# Reading a minibinder interface on a DUF2383 protein

The binder covered a mostly helical surface of a DUF2383 domain-containing protein from Verrucomicrobiaceae. A tryptophan and a phenylalanine lay in the middle, with mainly aliphatic residues on one side and a cluster of charges on the other. The 63-residue minibinder laid two helices across this surface.

Target sequence: MNTETRNCVSACNKLLRGEISAIETYQQALEKFADSPHRATIDQILDDHRKSADALRKHIADMGGTADTESGLWGQFAKAVEGTAKLMGDGPAIAALKQGEEHGISEYKEAINDPGVMAEAKVMYRDTLIPRLQKHIAVLEALPT

Starting binder: NDRNYTKAELIAALSEVRSQFYAVMHRILHGPTGEPDDAQERAVEDLAARARRIVRLLRRLAQ

Backbone model:
């Protein structure tokens, strides 16, 4: 594997760890929203993050790389805040989810500007993965609270 | 004279810890190796401990 490909695999794995963390975060959010009219929206966003993680895994595999299976240090924070969504009102809980989506957009935008990332990966980030996160923010903002 | 935190203050504090966690993660991921050194691992652990303290206080208010 040449240096360009190795760099792109590394960048994709950074983004994949973020998506795995998002999956974990939305799984925790379902503890609060399981019996809520918001449940279907939270479920759909969780499914979108699974799809984005799968896209990153496929691209890593296509490059001959090894996909990370854990969120890494993200898991320490997720575990520390486990169960807190139930202690918040809907508004603050939704705001916390939006904060994570905004962070994800920032990370994808930095990857697009990274000269070590291959053009085909940048196209996927710009045309598929970022629009999903933007949609998530919009649907979260539309939820009554 | 009131040292008791309100629910709103604790939620804001947790949001701030989350922001600091994102900042530390950004520095790790965009550092020379993309992996944390010992000091960065400790920083993540310290932020997690701060989050756990805020969670304990939030749970106390719920009782």
């Amino acid at each position: 594997m040449n240096t360009e490909t190795r760099n792109c695999v590394s960048a994709c794995n950074k983004l994949l760890r973020g998506e795995i963390s998002a999956i974990e975060t939305y799984q925790q959010a379902l503890e609060k929203f399981a019996d809520s009219p918001h449940r279907a929206t939270i479920d759909q966003i969780l499914d979108d993050h699974r799809k984005s993680a799968d896209a990153l895994r496929k691209h890593i595999a296509d490059m001959g790389g090894t996909a990370d299976t854990e969120s890494g240090l993200w898991g320490q924070f997720a575990k520390a805040v486990e169960g807190t969504a139930k202690l918040m009102g809907d508004g603050p809980a939704i705001a916390a989810l939006k904060q994570g989506e905004e962070h994800g957009i920032s990370e994808y935008k930095e990857a697009i500007n990274d000269p070590g990332v291959m053009a085909e990966a940048k196209v996927m980030y710009r045309d598929t993965l970022i629009p999903r996160l933007q949609k998530h923010i919009a649907v979260l903002e539309a939820l009554p609270t | 004279n009131d040292r008791n935190y309100t629910k709103a203050e604790l939620i804001a504090a947790l949001s701030e810890v989350r922001s600091q966690f994102y900042a530390v993660m950004h520095r790790i991921l965009h550092g020379p190796t993309g992996e944390p050194d010992d000091a960065q691992e400790r920083a993540v652990e310290d932020l997690a401990a701060r989050a756990r303290r805020i969670v304990r206080l939030l749970r106390r208010l719920a009782q």

All structures and outcomes here came from computational prediction, and none was measured. Each design was made from the running best and compared with it.

## Helix 2 and the aliphatic patch

V55T was expected to enhance affinity and became the running best. On binder helix 2, Val55 had rested against target Thr84. The similarly sized threonine kept that contact and added a hydrogen bond to the backbone of target Ala80, which plausibly explained the gain.

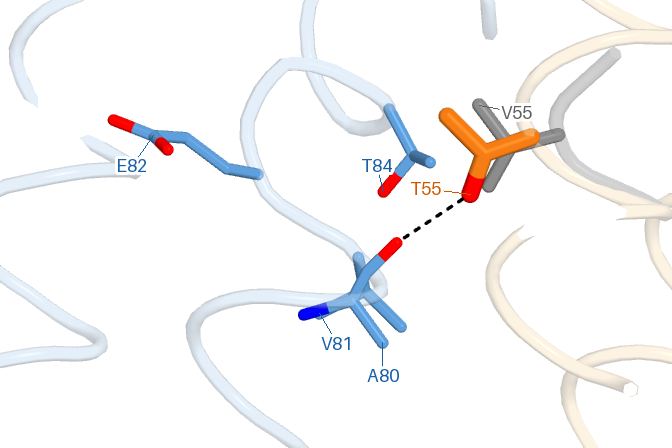
V55T beside target Ala80, Val81, Glu82 and Thr84, with the old side chain gray, the new one orange and target residues blue. Only one of the repeated predictions is pictured each time, with dashes for its possible hydrogen bonds; the discussion ignores those that don't recur across predictions.

With A51P, computed binding went down sharply, and the change was dropped. Binder Ala51 had touched target Phe77, but the proline design could not be placed reliably on the target. Proline lacks the backbone NH that a helix needs, so it probably distorted helix 2.

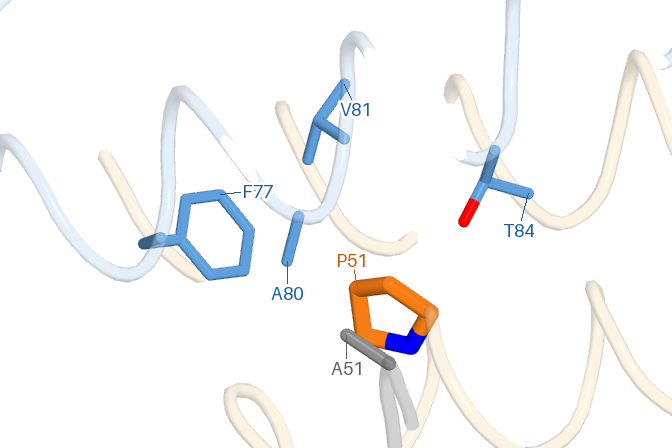
A51P near target Phe77, Ala80, Val81 and Thr84.

## Helix 1, from the charged edge to the aromatic center

L29K left computed binding about level and was not kept. Binder Leu29 had contacted target Lys14. Lysine still lay against that residue and formed salt bridges with target Glu107 and Glu110, but binder His26 and His30 lost their hydrogen bonds to Glu107. The gains and losses may have canceled.

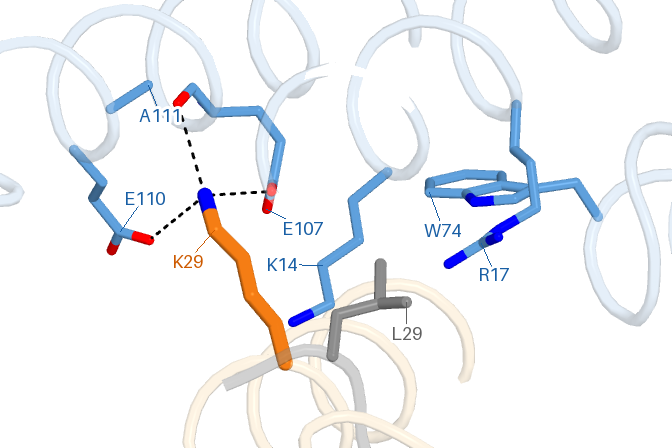
L29K among target Lys14, Arg17, Trp74, Glu107 and Glu110.

F21H was expected to reduce affinity, so binder Phe21 stayed. Both rings sat against target Trp74 and Phe77, and histidine added a hydrogen bond to the Trp74 backbone. That bond apparently did not make up for putting a smaller, more polar ring on an aromatic surface.

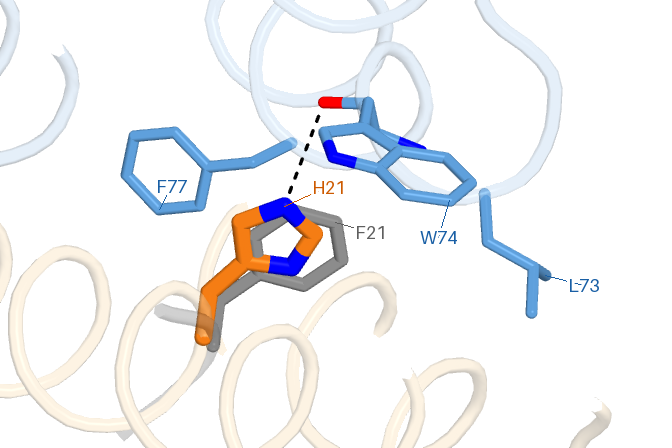
F21H against target Leu73, Trp74 and Phe77.

Computed binding went down with R18F, which was discarded. Binder Arg18 had stretched across target Phe77, Ala96 and Gln99, hydrogen bonding to the glutamine. Phenylalanine touched target Phe77, Val81 and Ala96 but gave up Gln99, suggesting that hydrophobic contact alone served this site less well.

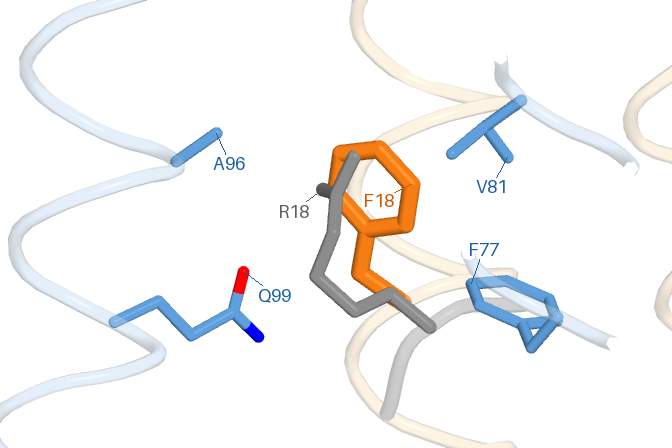
R18F with target Phe77, Val81, Ala96 and Gln99.

Y22F made little difference to predicted affinity, and the running best stood. Either ring at binder position 22 contacted target Trp74, Gln99, Gly100 and His103, so the tyrosine hydroxyl appeared dispensable.

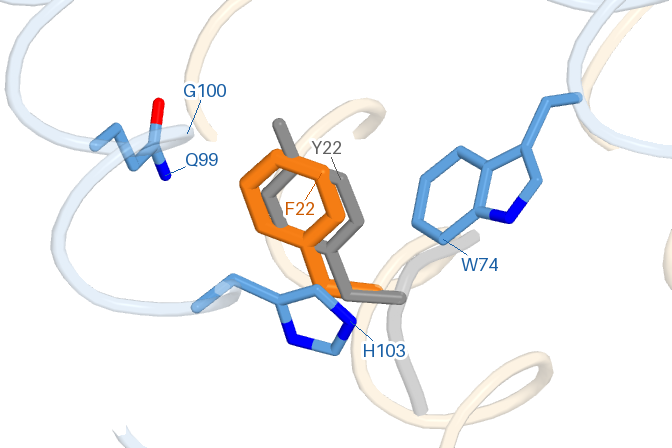
Y22F beside target Trp74, Gln99, Gly100 and His103.

F21Y+V44A held computed binding roughly steady and was not carried forward. Binder Tyr21 kept target Phe77 and exchanged Trp74 for Leu73, also hydrogen bonding to its backbone. On helix 2, shortening binder Val44 left only glancing contact with target Leu73 and Gln76. One change may have offset the other, but neither was tested alone.

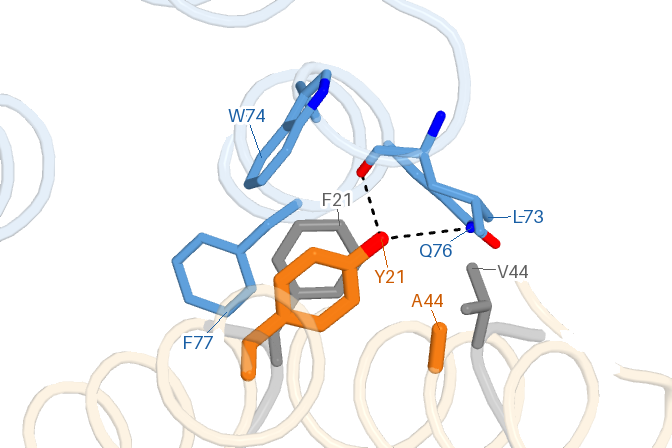
F21Y+V44A with target Leu73, Trp74, Gln76 and Phe77.

Predicted affinity was essentially unchanged by R18K, so arginine remained. The binder's lysine still spanned target Phe77 and Gln99, with a hydrogen bond to the backbone of target Ala96 replacing the one to Gln99. Another long chain with a positive tip seemed an adequate substitute.

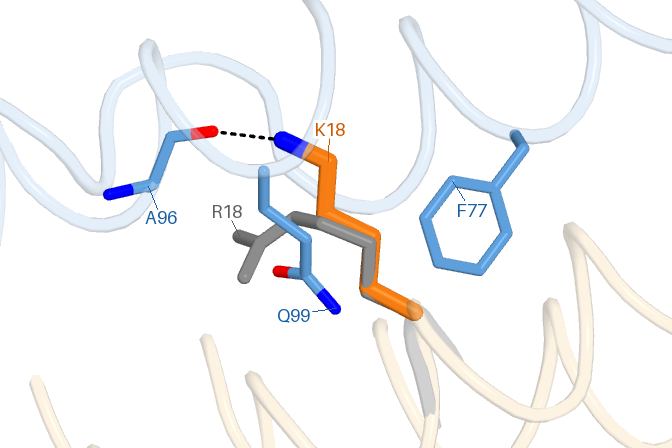
R18K near target Phe77, Ala96 and Gln99.

## Contacts across both helices

R18K+R59Q left computed binding about where it was, and neither change was kept. Binder Lys18 lay against target Phe77 and Gln99, this time without a hydrogen bond. On helix 2, Gln59 preserved the contact Arg59 had made with target Leu87 but lost its bond to the backbone of target Glu82. Neither arginine's hydrogen bond looked essential.

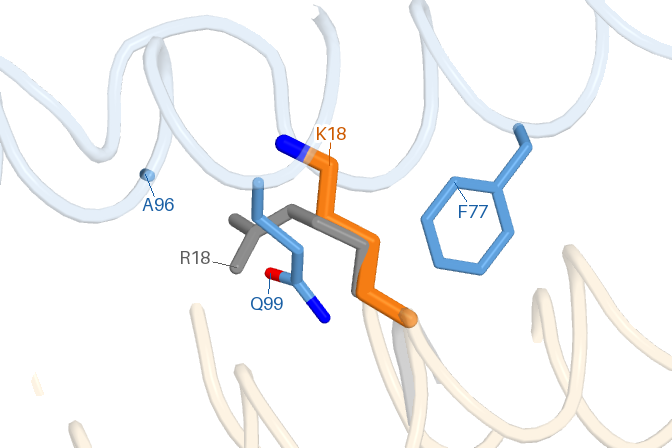
R18K, from the R18K+R59Q design, with target Phe77, Ala96 and Gln99.

R18E+A51E was expected to reduce affinity greatly and was rejected. Both binder positions lost contact with target Phe77. Glu18 now touched target Val81 and Gln99, while Glu51 met target Ala80 and hydrogen bonded to Thr84. Carboxylates probably suited this largely hydrophobic area poorly, although the loss could not be assigned to either change.

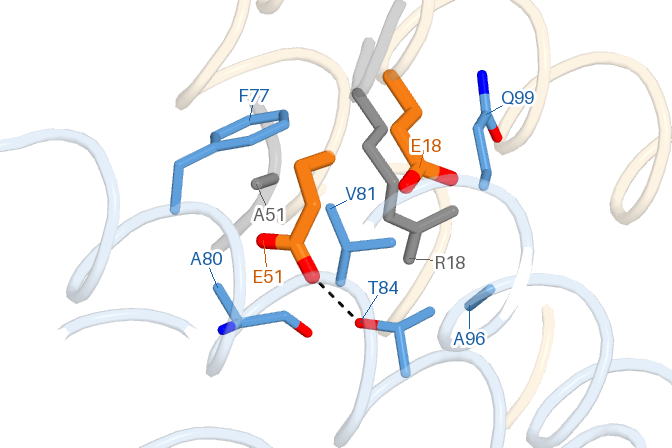
R18E+A51E among target Phe77, Ala80, Val81, Thr84, Ala96 and Gln99.

After I28L+L58D, computed binding fell steeply, leaving the running best in place. Binder residue 28 only grazed target Leu73 before and after. Binder Asp58 still touched target Leu87, as Leu58 had, but the binder shifted and its Arg18 lost target Gln99. A charge against leucine was the likelier cause, though the pair did not isolate it.

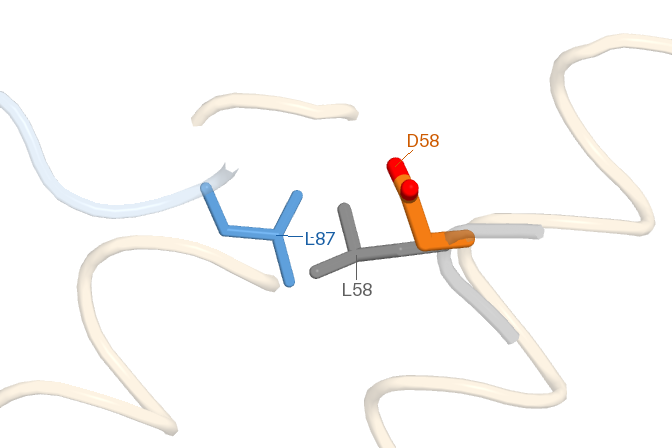
L58D beside target Leu87, with the old binder laid onto the new pose.

## The charged edge and the neighboring aromatics

L29E raised computed binding and joined V55T in the running best. Like leucine, binder Glu29 lay against target Lys14, but it also formed a salt bridge with target Arg17 and a hydrogen bond to Trp74. These additions apparently outweighed the nearby negative charge of target Glu107 and the loss of hydrogen bonds from binder His26 and Thr55.

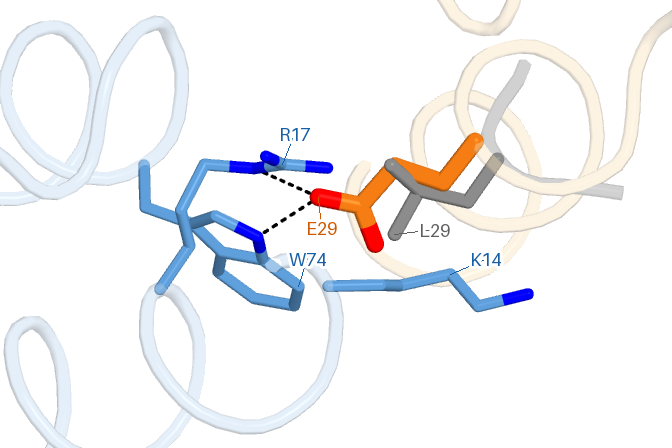
L29E with target Lys14, Arg17 and Trp74.

Y22F+A48I was expected to enhance affinity, and both changes were carried forward. Binder Phe22 kept the tyrosine's contacts. On helix 2, Ala48 had scarcely reached target Ala80, whereas isoleucine settled against target Gln76 and Phe77. The hydrogen bonds from binder His26 and Thr55 also returned. Since Y22F alone had been neutral earlier, the added bulk at position 48 was the likelier source, although A48I was never tried alone.

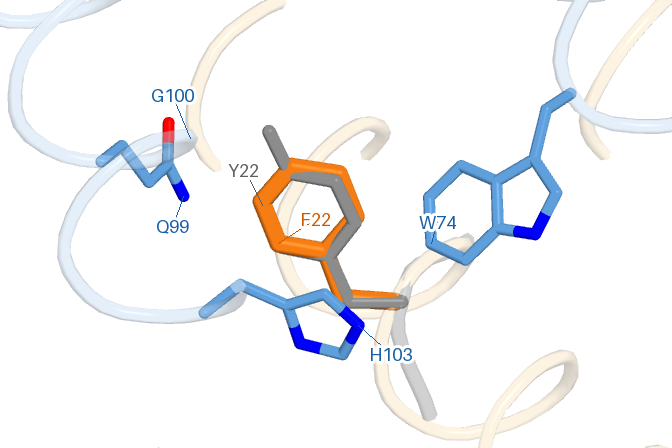
Y22F, from the Y22F+A48I design, beside target Trp74, Gln99, Gly100 and His103.

## Around target Gln99 and Arg17

R18I sent computed binding far down and was dropped. Isoleucine touched target Phe77 and Met88 but lacked the arginine's contacts with Ala96 and Gln99. Binder Glu29 also lost its salt bridge. A short, branched hydrophobe seemed unable to span the site.

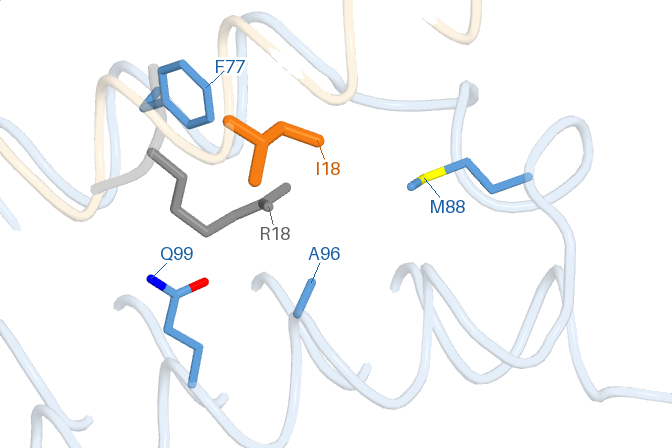
R18I among target Phe77, Met88, Ala96 and Gln99.

E29D+T55V was expected to reduce affinity, so the running best stood. Binder Asp29 stayed against target Lys14 and near Glu107, but no longer reached Arg17 or Trp74. Binder Val55 kept target Thr84 and lost the bond to the Ala80 backbone. Each change removed interactions associated with an earlier gain, so either could have contributed.

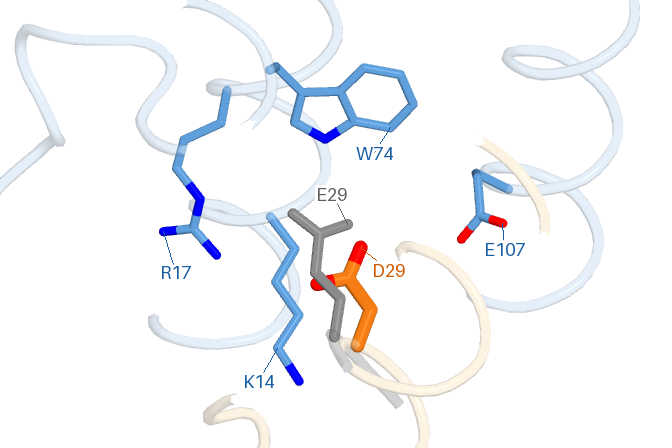
E29D, from the E29D+T55V design, with target Lys14, Arg17, Trp74 and Glu107.

With R18A, predicted affinity dropped a long way, and arginine was retained. Alanine touched only target Phe77, leaving Ala96 and Gln99 behind, while binder His26 lost its bond to target Glu107. This fit the idea that position 18 needed the reach and polar tip that arginine and lysine supplied.

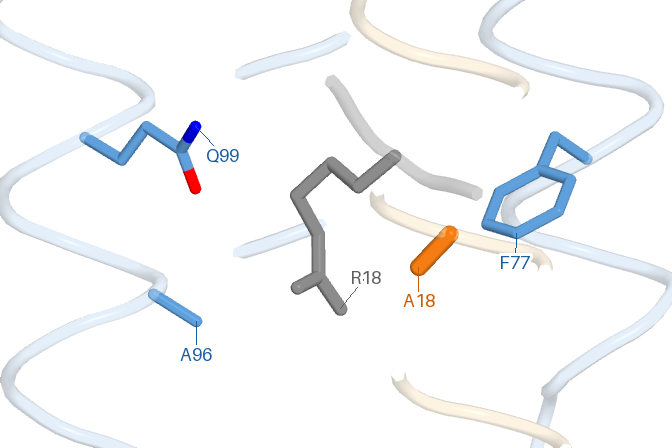
R18A near target Phe77, Ala96 and Gln99.

L14V+E29D lowered computed binding substantially and was not kept. On binder helix 1, Leu14 had nestled against target Val81 and Thr84, whereas valine merely brushed Val81 and Met88. Binder Asp29 again missed target Arg17 and Trp74, and binder Arg18 lost its hydrogen bond to target Gln99. Shortening both side chains probably loosened the helix in separate places, but their shares were unresolved.

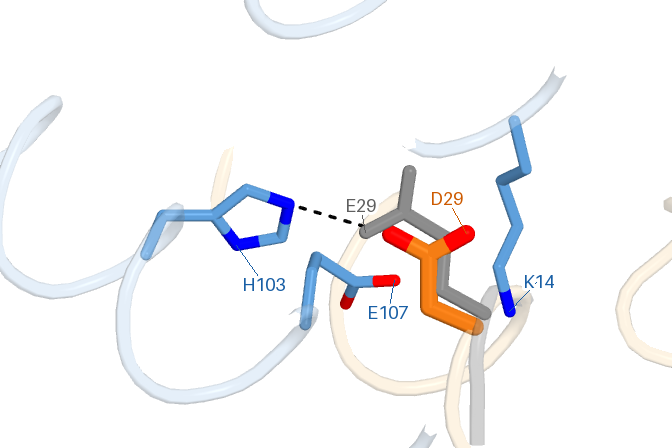
E29D with target Lys14, His103 and Glu107, with the old binder laid onto the new pose.

## The whole interface

The best design overall carried Y22F+L29E+A48I+V55T. Its computed binding was far above that of the starting binder, and its interface was predicted with confidence.

Final binder: NDRNYTKAELIAALSEVRSQFFAVMHRIEHGPTGEPDDAQERAVEDLIARARRITRLLRRLAQ

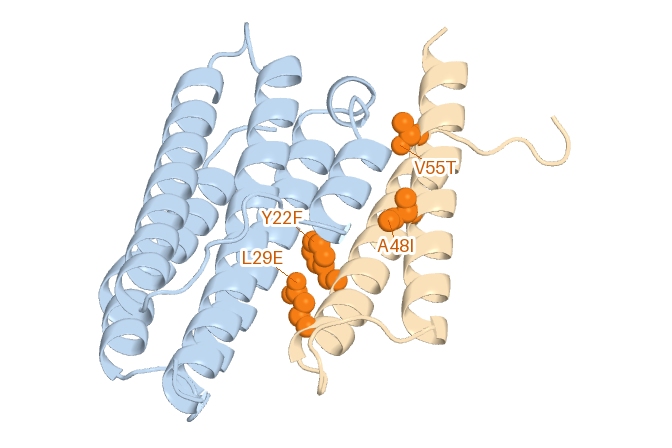
The final complex, with the target pale blue, the binder pale orange and side chains that differ from the start as orange spheres.

The predictions favored a hydrophobic center, with binder Phe21, Phe22, Met25, Ile48 and Ala51 covering target Leu73, Trp74 and Phe77. Position 22 accepted phenylalanine or tyrosine. Binder Leu14 and Leu58 extended the cover toward target Val81, Thr84 and Leu87, though both were changed only in pairs.

Around that center, they favored a long, positive side chain at binder position 18 to span target Phe77 and Gln99, glutamate at 29 to reach target Arg17 and Trp74, and threonine at 55 to bond to the target backbone.

They disfavored proline at binder position 51, histidine at 21 and nonpolar replacements at 18. On the weaker evidence of paired changes, they also argued against acidic residues at 18, 51 and 58, and against shorter side chains at 14 and 29.